# Recognition of a bacterial acyl-CoA thioester hydrolase by a minibinder

The target is a bacterial acyl-CoA thioester hydrolase, an enzyme that cleaves acyl groups from coenzyme A. The site combines a β-strand with a neighbouring stretch of loops and helices.

Target sequence: MGESRFPVYYEDTDLSGFVYHANYLKYFERAREQIIGISFLKSLWDQGVHFVVSECQLKYRFPAKHGDEIIVRTQVSYSQSPALYCQQIAYVNTGKQEQTVVEGQITLVTLNAKHKPIRLPESVIQAFQAH

Starting minibinder, 73 residues: GEEILAALAAFFSSRFEITLRASDSGAWAQFDRLSALNQALKRAKRSGDDELFDQLARQHLQAHAEFRRRQNQ

The predicted pose of the binder on its target:
Amino acid sequence: MGESRFPVYYEDTDLSGFVYHANYLKYFERAREQIIGISFLKSLWDQGVHFVVSECQLKYRFPAKHGDEIIVRTQVSYSQSPALYCQQIAYVNTGKQEQTVVEGQITLVTLNAKHKPIRLPESVIQAFQAH
Amino acid sequence: GEEILAALAAFFSSRFEITLRASDSGAWAQFDRLSALNQALKRAKRSGDDELFDQLARQHLQAHAEFRRRQNQ
């Protein structure tokens, strides 16, 4: 399970200072890239391998606001398929306890340069297991 | 004005669920439009253009309500 932390800036929010609901997808994507490594992702792209989101399910539980720190915890599962299943949950601290903000289930599909699904590379599995 | 801002805050503080699939480009377009409207609202507020702000705020509330209804179907 990987952990990533993001400050909430005003640009991330609506006019009332709550994190705009679409912005959580950006936090989740950045968290995934922190775990797998941007340089590694670039090398995959150079080999014609990349990921697209095939589905995401988001459950909004509690609003985070300007000045909060978002904590994203990422858990990844996979099988003998092109799919990578990411469970990503965002939290904020309210004093001495963590408050669940958004629960996300994000399905990624591995594609080649011809936009065809390919099996998830072993090197990607190893990158997520190292965290 | 203040009523529109209060309605926006109520929408964003409420519990809800969404599902977005690559096969449903319409839902993704609605989702992307909500983000664009949010940014346009913030720019209109900064510029002091009250008429544009009120127009965009009403559009944003309507778009959000339409998106949430689509998600509940």
């Amino acid at each position: 399970m990987g952990e990533s932390r993001f400050p909430v800036y005003y640009e991330d929010t609506d006019l009332s200072g709550f994190v705009y609901h679409a912005n959580y997808l950006k936090y989740f994507e950045r968290a995934r890239e922190q775990i797998i490594g941007i340089s590694f992702l670039k090398s995959l792209w150079d080999q014609g391998v990349h990921f697209v989101v095939s589905e995401c399910q988001l459950k909004y539980r509690f609003p985070a606001k300007h000045g909060d720190e978002i904590i994203v915890r990422t858990q990844v599962s996979y099988s003998q398929s092109p799919a990578l299943y990411c469970q990503q949950i965002a939290y904020v601290n309210t004093g001495k306890q963590e408050q669940t903000v958004v629960e996300g289930q994000i399905t990624l599909v591995t594609l080649n340069a011809k936009h065809k699904p390919i099996r998830l590379p072993e090197s990607v599995i190893q990158a997520f297991q190292a965290h | 004005g203040e009523e529109i801002l209060a309605a926006l805050a109520a929408f964003f503080s409420s519990r809800f669920e969404i599902t977005l699939r690559a096969s449903d480009s319409g839902a993704w377009a609605q989702f992307d439009r909500l983000s664009a409207l949010n940014q346009a609202l913030k720019r209109a507020k900064r510029s002091g253009d009250d008429e544009l702000f009120d127009q965009l705020a009403r559009q944003h509330l309507q778009a959000h309500a339409e998106f949430r209804r689509r998600q509940n179907q």

All structures and changes in binding described here are calculated, not measured.

The binder's single strand and its flanking loops pair with the target backbone from Ser54 to Tyr60. Its three helices meet the target between Tyr10 and Leu25. Each step edits the best design so far, called the parent.

## Around target His21 and Tyr60

The first step is R15G+H60Y. Binder Arg15 lies against target Arg61, while binder His60 hydrogen-bonds to target Tyr20. Computed binding goes up, and the pair is carried forward. Both new residues only graze the target, but in the first helix Leu8 gains contact with target Asp14 and Leu15, and Ala9 with target Phe18. Relief of repulsion between the arginines is a plausible cause, though neither edit is tested alone.

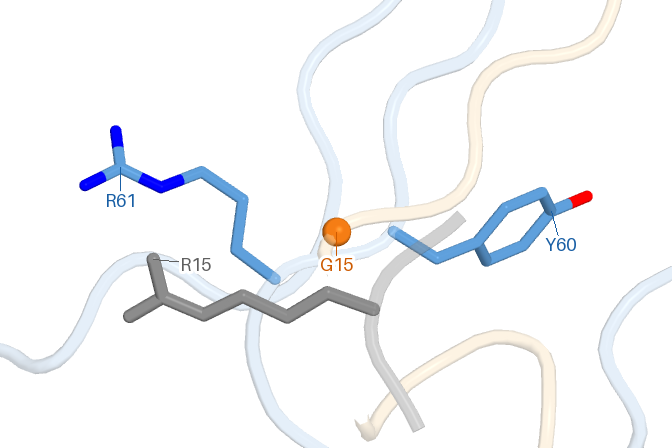
R15G beside target Tyr60 and Arg61, with the old side chain gray, the new residue orange and the target blue. Only one of the repeated predictions is pictured each time, with dashes for its possible hydrogen bonds; the text goes by what most predictions agree on, which may be fewer bonds.

F31L+A63V changes binder Phe31, which rests on target His21, Ala22 and Leu25, and Ala63, which has no lasting contact. The pair is expected to reduce affinity. Leu31 reaches only target Ala22, and Val63 stays out of the interface. The smaller side chain probably covers this helical patch too sparsely, although the valine may contribute.

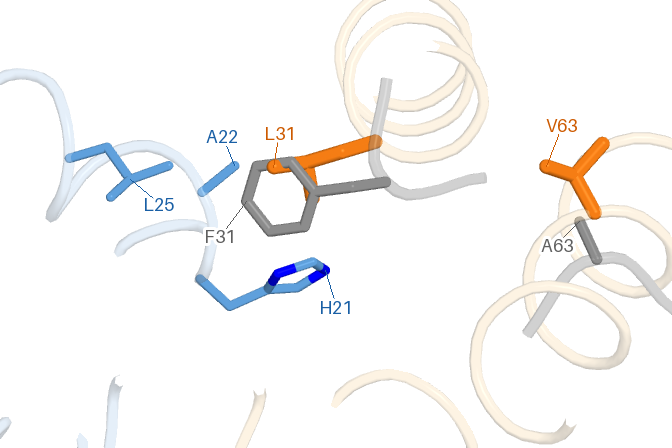
F31L+A63V with target His21, Ala22 and Leu25.

Next, W28F+L41M+K45M alters the second helix. Binder Trp28 lies on target Leu25 and Cys56; Lys45 presses against target Leu15, which Leu41 only brushes. Computed binding falls sharply. The methionines roughly preserve the old contacts, but Phe28 has no stable partner, and binder Leu5 and Leu8 leave target Leu15. Losing the reach of the indole may explain part of the drop.

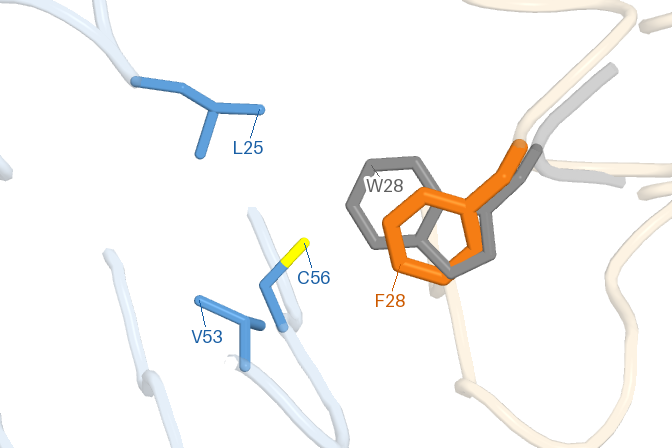
W28F with target Leu25, Val53 and Cys56.

## The Leu15 loop and the segment from Lys59 to Pro63

L8Q replaces a binder leucine that touches target Asp14, Leu15 and Tyr20. The edit is predicted to impair binding, so the parent stays. Gln8 remains against Asp14 and hydrogen-bonds to the Leu15 backbone, while binder Ala9 loses target Phe18. In this parent, the new bond apparently does not repay the lost packing.

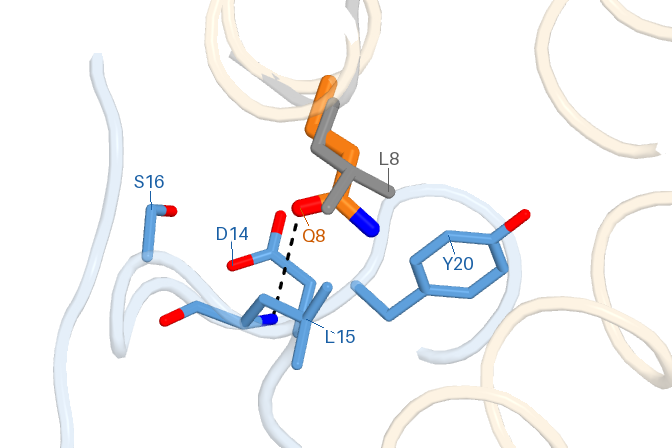
L8Q with target Asp14, Leu15, Ser16 and Tyr20.

On the binder's strand, E17W removes a glutamate that forms a salt bridge with target Lys59. Computed binding goes down. Trp17 lies against target Leu58 and Lys59, but the charge pair is gone, as is the backbone bond from binder Phe16 to target Tyr60. Added nonpolar surface seems a poor exchange for these polar links.

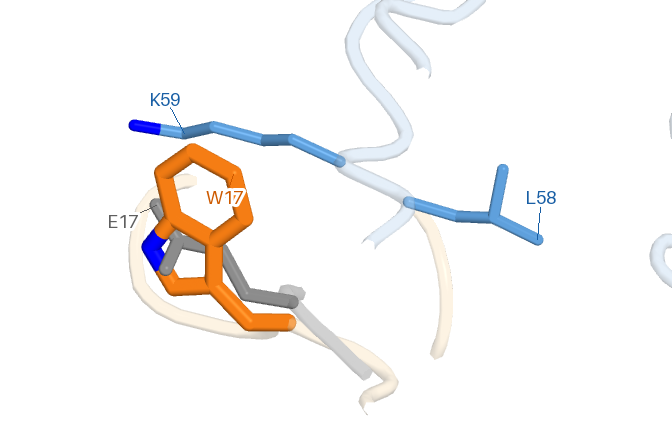
E17W beside target Leu58 and Lys59.

Binder Phe12 sits among target Tyr24, Tyr60, Phe62 and Pro63. Changing it by F12I is expected to reduce affinity. Ile12 retains only Pro63, which suggests that a short, branched side chain cannot span this largely aromatic cluster.

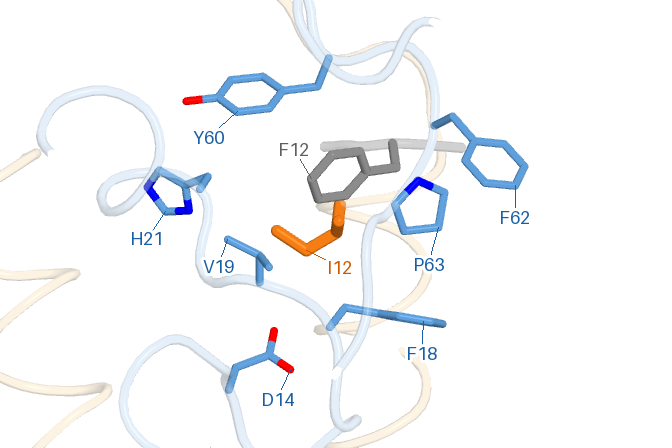
F12I with nearby target residues including His21, Tyr60, Phe62 and Pro63.

F12H replaces the same phenylalanine with a smaller, polar ring. Computed binding is essentially unchanged, and the parent is retained. His12 touches target Phe18 and Pro63 and hydrogen-bonds to target Asp14 and Ser16. These bonds, which isoleucine cannot make, may offset the lost aromatic contacts.

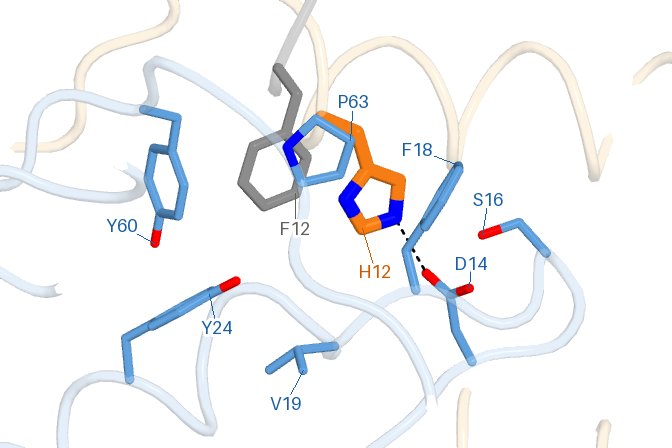
F12H with nearby target residues including Asp14, Ser16, Phe18 and Pro63.

L41V shortens a binder leucine that just skims target Leu15. The edit is predicted to impair binding severely. Val41 actually makes firmer contact with Leu15, but binder Leu8 loses target Asp14 and Leu15, and Ala9 loses target Phe18. The local contact does not explain the result; valine's low helix propensity might disturb how the helices sit.

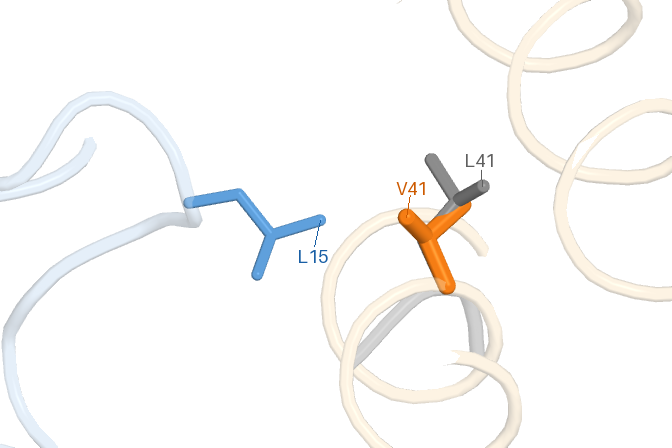
L41V beside target Leu15.

## Target Tyr20 and the paired strands

In F11Y+L34Y+Y60L, the outgoing binder Phe11 touches target His21 and Tyr60, Leu34 bonds through its backbone to target Tyr20, and the binder's own Tyr60 grazes target Tyr20 and His21. Computed binding drops steeply. The binder can no longer be placed reliably on the target, so there are no new contacts to interpret and no single edit to blame.

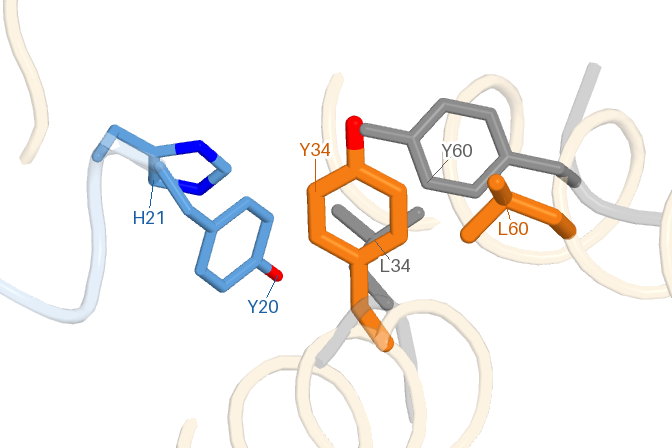
L34Y+Y60L near target Tyr20 and His21.

F16R+E17H+N38D follows. Binder Phe16 shares a backbone bond with target Tyr60, Glu17 pairs with target Lys59, and Asn38 leans on target Tyr20. The combination is expected to reduce affinity. Arg16 keeps the backbone bond, but His17 hardly reaches Lys59, and Asp38 brings a negative charge close to target Asp14. The lost salt bridge and the new repulsion are both plausible costs.

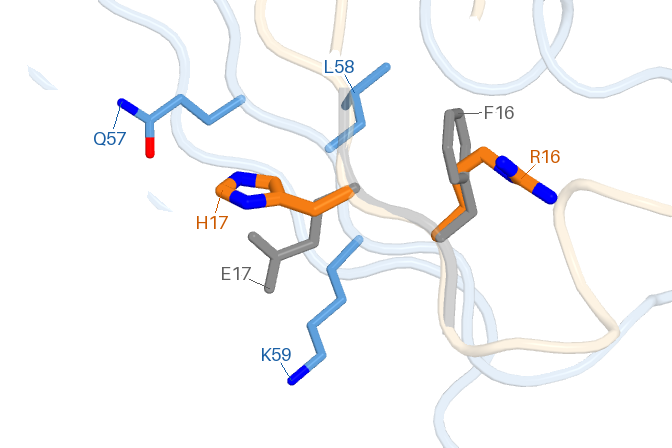
F16R+E17H with target Gln57, Leu58 and Lys59.

L20Y+K45R changes binder Leu20, which both rests on target Cys56 and pairs with its backbone, and Lys45, which lies on target Leu15. Computed binding goes far down, and no dependable bound arrangement emerges. Tyrosine may be too bulky or polar beside Cys56, but its effect cannot be separated from the arginine's.

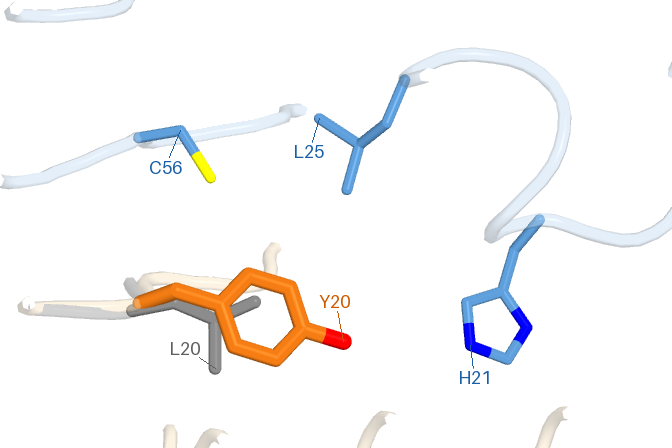
L20Y with target His21, Leu25 and Cys56.

The next step is S13L+R21K+S35N. Binder Ser13 has no persistent contact, Arg21 forms a salt bridge with target Glu55, and the Ser35 backbone bonds to target Tyr20. The set is predicted to improve binding and becomes the parent. Leu13 still has no steady partner, Lys21 touches Glu55 without the salt bridge, and Asn35 settles against Tyr20. Binder Phe12 also gains target His21 and Val102. Closer packing may underlie the gain, though no one edit can claim it.

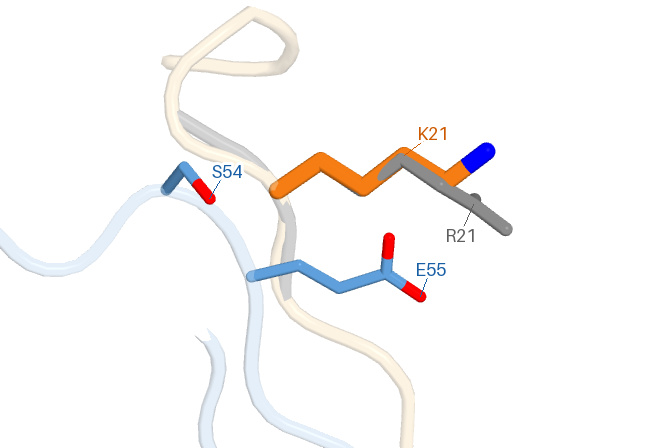
R21K beside target Ser54 and Glu55.

L20K puts a charge in place of the binder leucine on target Cys56. It is expected to reduce affinity greatly, and the binder's placement again becomes uncertain. Together with the tyrosine variant, this suggests a need for a moderately sized nonpolar side chain here; shielding a lysine from water is costly.

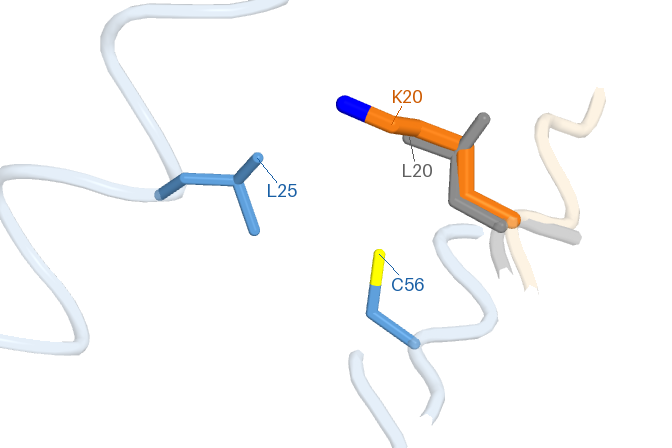
L20K with target Leu25 and Cys56.

## Where the binder's first helix and strand meet the target

L8Q is now made in the current parent, where binder Leu8 touches target Asp14 and Leu15. Computed binding goes up, and the edit is kept. Gln8 stays on Asp14 and hydrogen-bonds to the backbone of target Leu15 and Ser16, while binder Leu5 gains contact with Ser16. Unlike in the earlier attempt, the glutamine bonds to Ser16, no contact with target Tyr20 is surrendered, and binder Ala9 keeps target Phe18. These differences may explain why one edit has opposite effects in two parents.

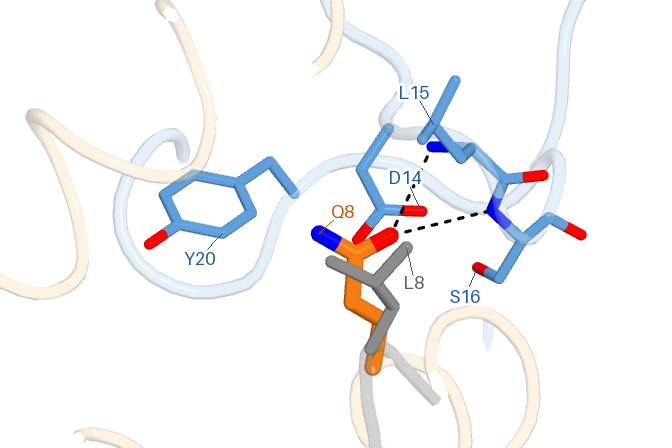
L8Q with target Asp14, Leu15, Ser16 and Tyr20.

F11D+E17Q+I18W spans helix and strand. Binder Phe11 touches target His21 and Tyr60; Glu17 lies on target Lys59 and now pairs with Arg61; Ile18 rests on target Leu58 and Tyr60. A large fall in computed binding follows. Asp11 hydrogen-bonds to His21 but loses Tyr60, Gln17 gives up the salt bridge, and Trp18 extends to target Leu25 and Cys56. Binder Gln8, Ala9 and Phe12 all lose contacts, so the gains along the strand may come at the first helix's expense.

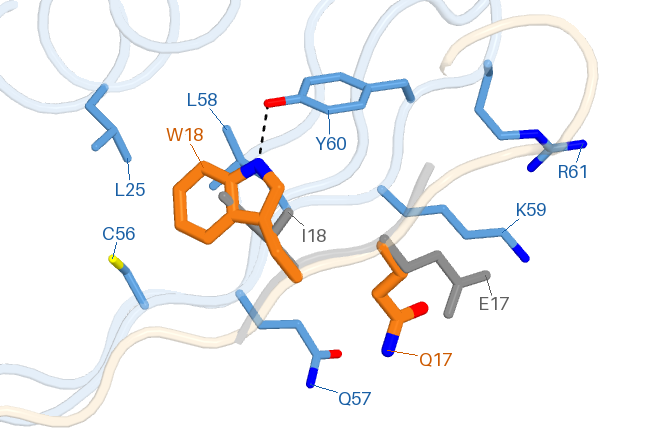
E17Q+I18W with target Leu25 and Cys56 through Arg61.

F11L+I18L+N35M replaces the same Phe11 and Ile18, along with binder Asn35, which in this parent hydrogen-bonds to target Tyr20. The step is predicted to impair binding strongly. Leu11 keeps target His21 and Leu18 keeps target Leu58, but neither touches target Tyr60. Met35 spreads over target Tyr20, Ala22 and Lys26 without the hydrogen bond. Lost packing on Tyr60 and the missing bond may both matter.

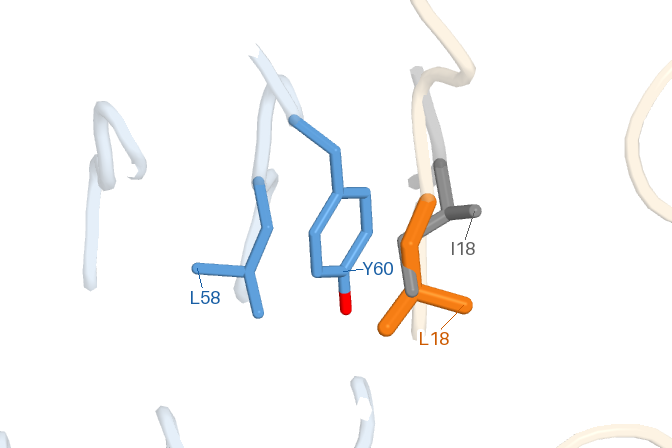
I18L beside target Leu58 and Tyr60.

Q8R exchanges the binder glutamine bonded to the backbone of target Leu15 and Ser16 for a longer, charged residue. Computed binding goes down sharply. Arg8 finds no stable contact, even with target Asp14, and binder Leu5, Ala9 and Phe12 each lose packing. Arginine probably fits poorly against this loop and unsettles the helix.

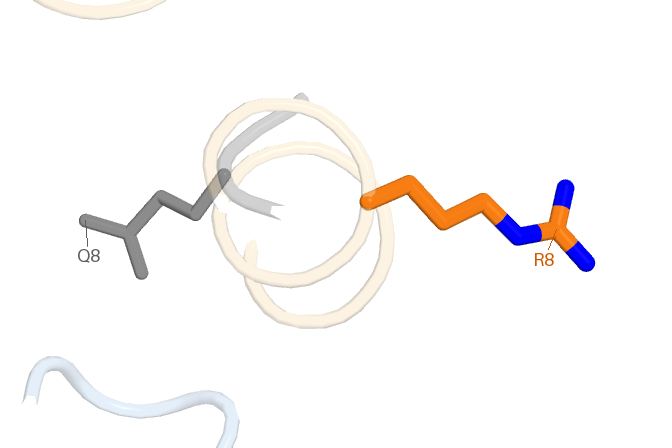
Q8R, with the old binder overlaid on the new pose and no target residue near enough to draw.

F12Y+K42N changes binder Phe12, set among target His21, Tyr24, Tyr60, Phe62 and Pro63, and Lys42, which bonds to the backbone of target Glu11 and Thr13. The pair is expected to reduce affinity substantially. Tyr12 keeps most of the cluster, trades His21 for target Phe18 and bonds to the backbone of target Val19. Asn42 reaches only Thr13, and binder Asn35 loses its bond to target Tyr20. The added hydroxyl, the shorter reach at position 42, or both could be responsible.

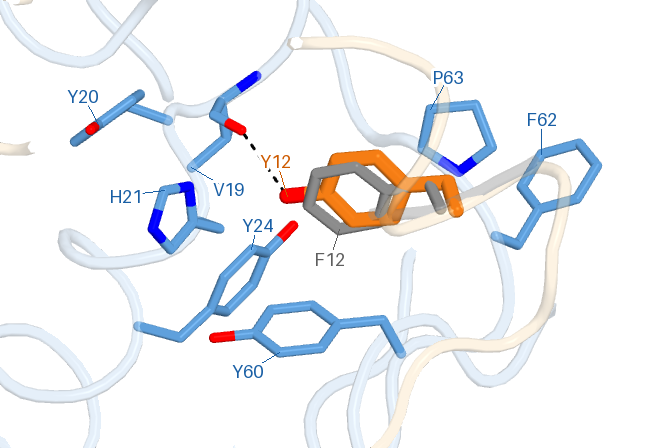
F12Y with nearby target residues including Val19, His21, Tyr24, Tyr60 and Phe62.

## The interface as a whole

The best design carries L8Q+S13L+R15G+R21K+S35N+H60Y. Its computed binding is far above that of the start, and its interface is modelled with confidence.

Final sequence: GEEILAAQAAFFLSGFEITLKASDSGAWAQFDRLNALNQALKRAKRSGDDELFDQLARQYLQAHAEFRRRQNQ

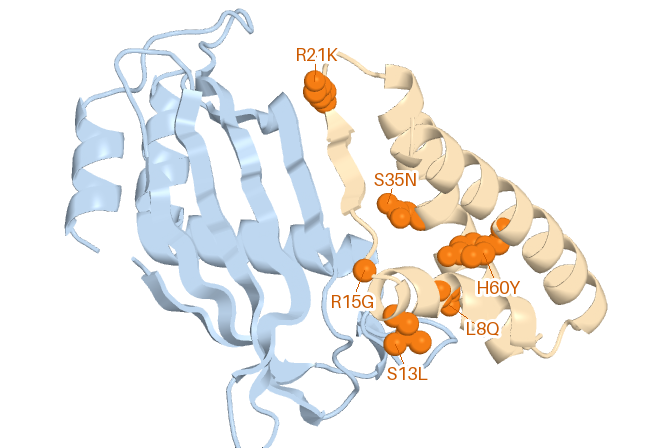
The final complex, with the target pale blue, the binder pale orange and side chains that differ from the start as orange spheres.

The predictions favor a binder whose residues 16, 18, 20 and 22 pair with the backbone of target Tyr60, Leu58, Cys56 and Ser54. Along that stretch they favor nonpolar Ile18 and Leu20, and an acidic residue 17 near target Lys59 and Arg61. Aromatic binder residues supply much of the packing: Phe11 and Phe12 around target His21 and Tyr60, Trp28 on target Cys56, and Phe31 on the adjacent target helix. Histidine is tolerated at position 12.

Polar binder residues complete the modelled fit: Asn35 at target Tyr20, Lys42 at the backbone of target Glu11 and Thr13, and Gln8 when it can bond to both target Leu15 and Ser16.

The predictions disfavor lysine at binder position 20, arginine at 8, valine at 41, isoleucine at 12 and tryptophan at 17. Less certainly, because those edits come in groups, they argue against shrinking the aromatics at 11, 28 and 31, or placing like charges beside target Asp14 and Arg61.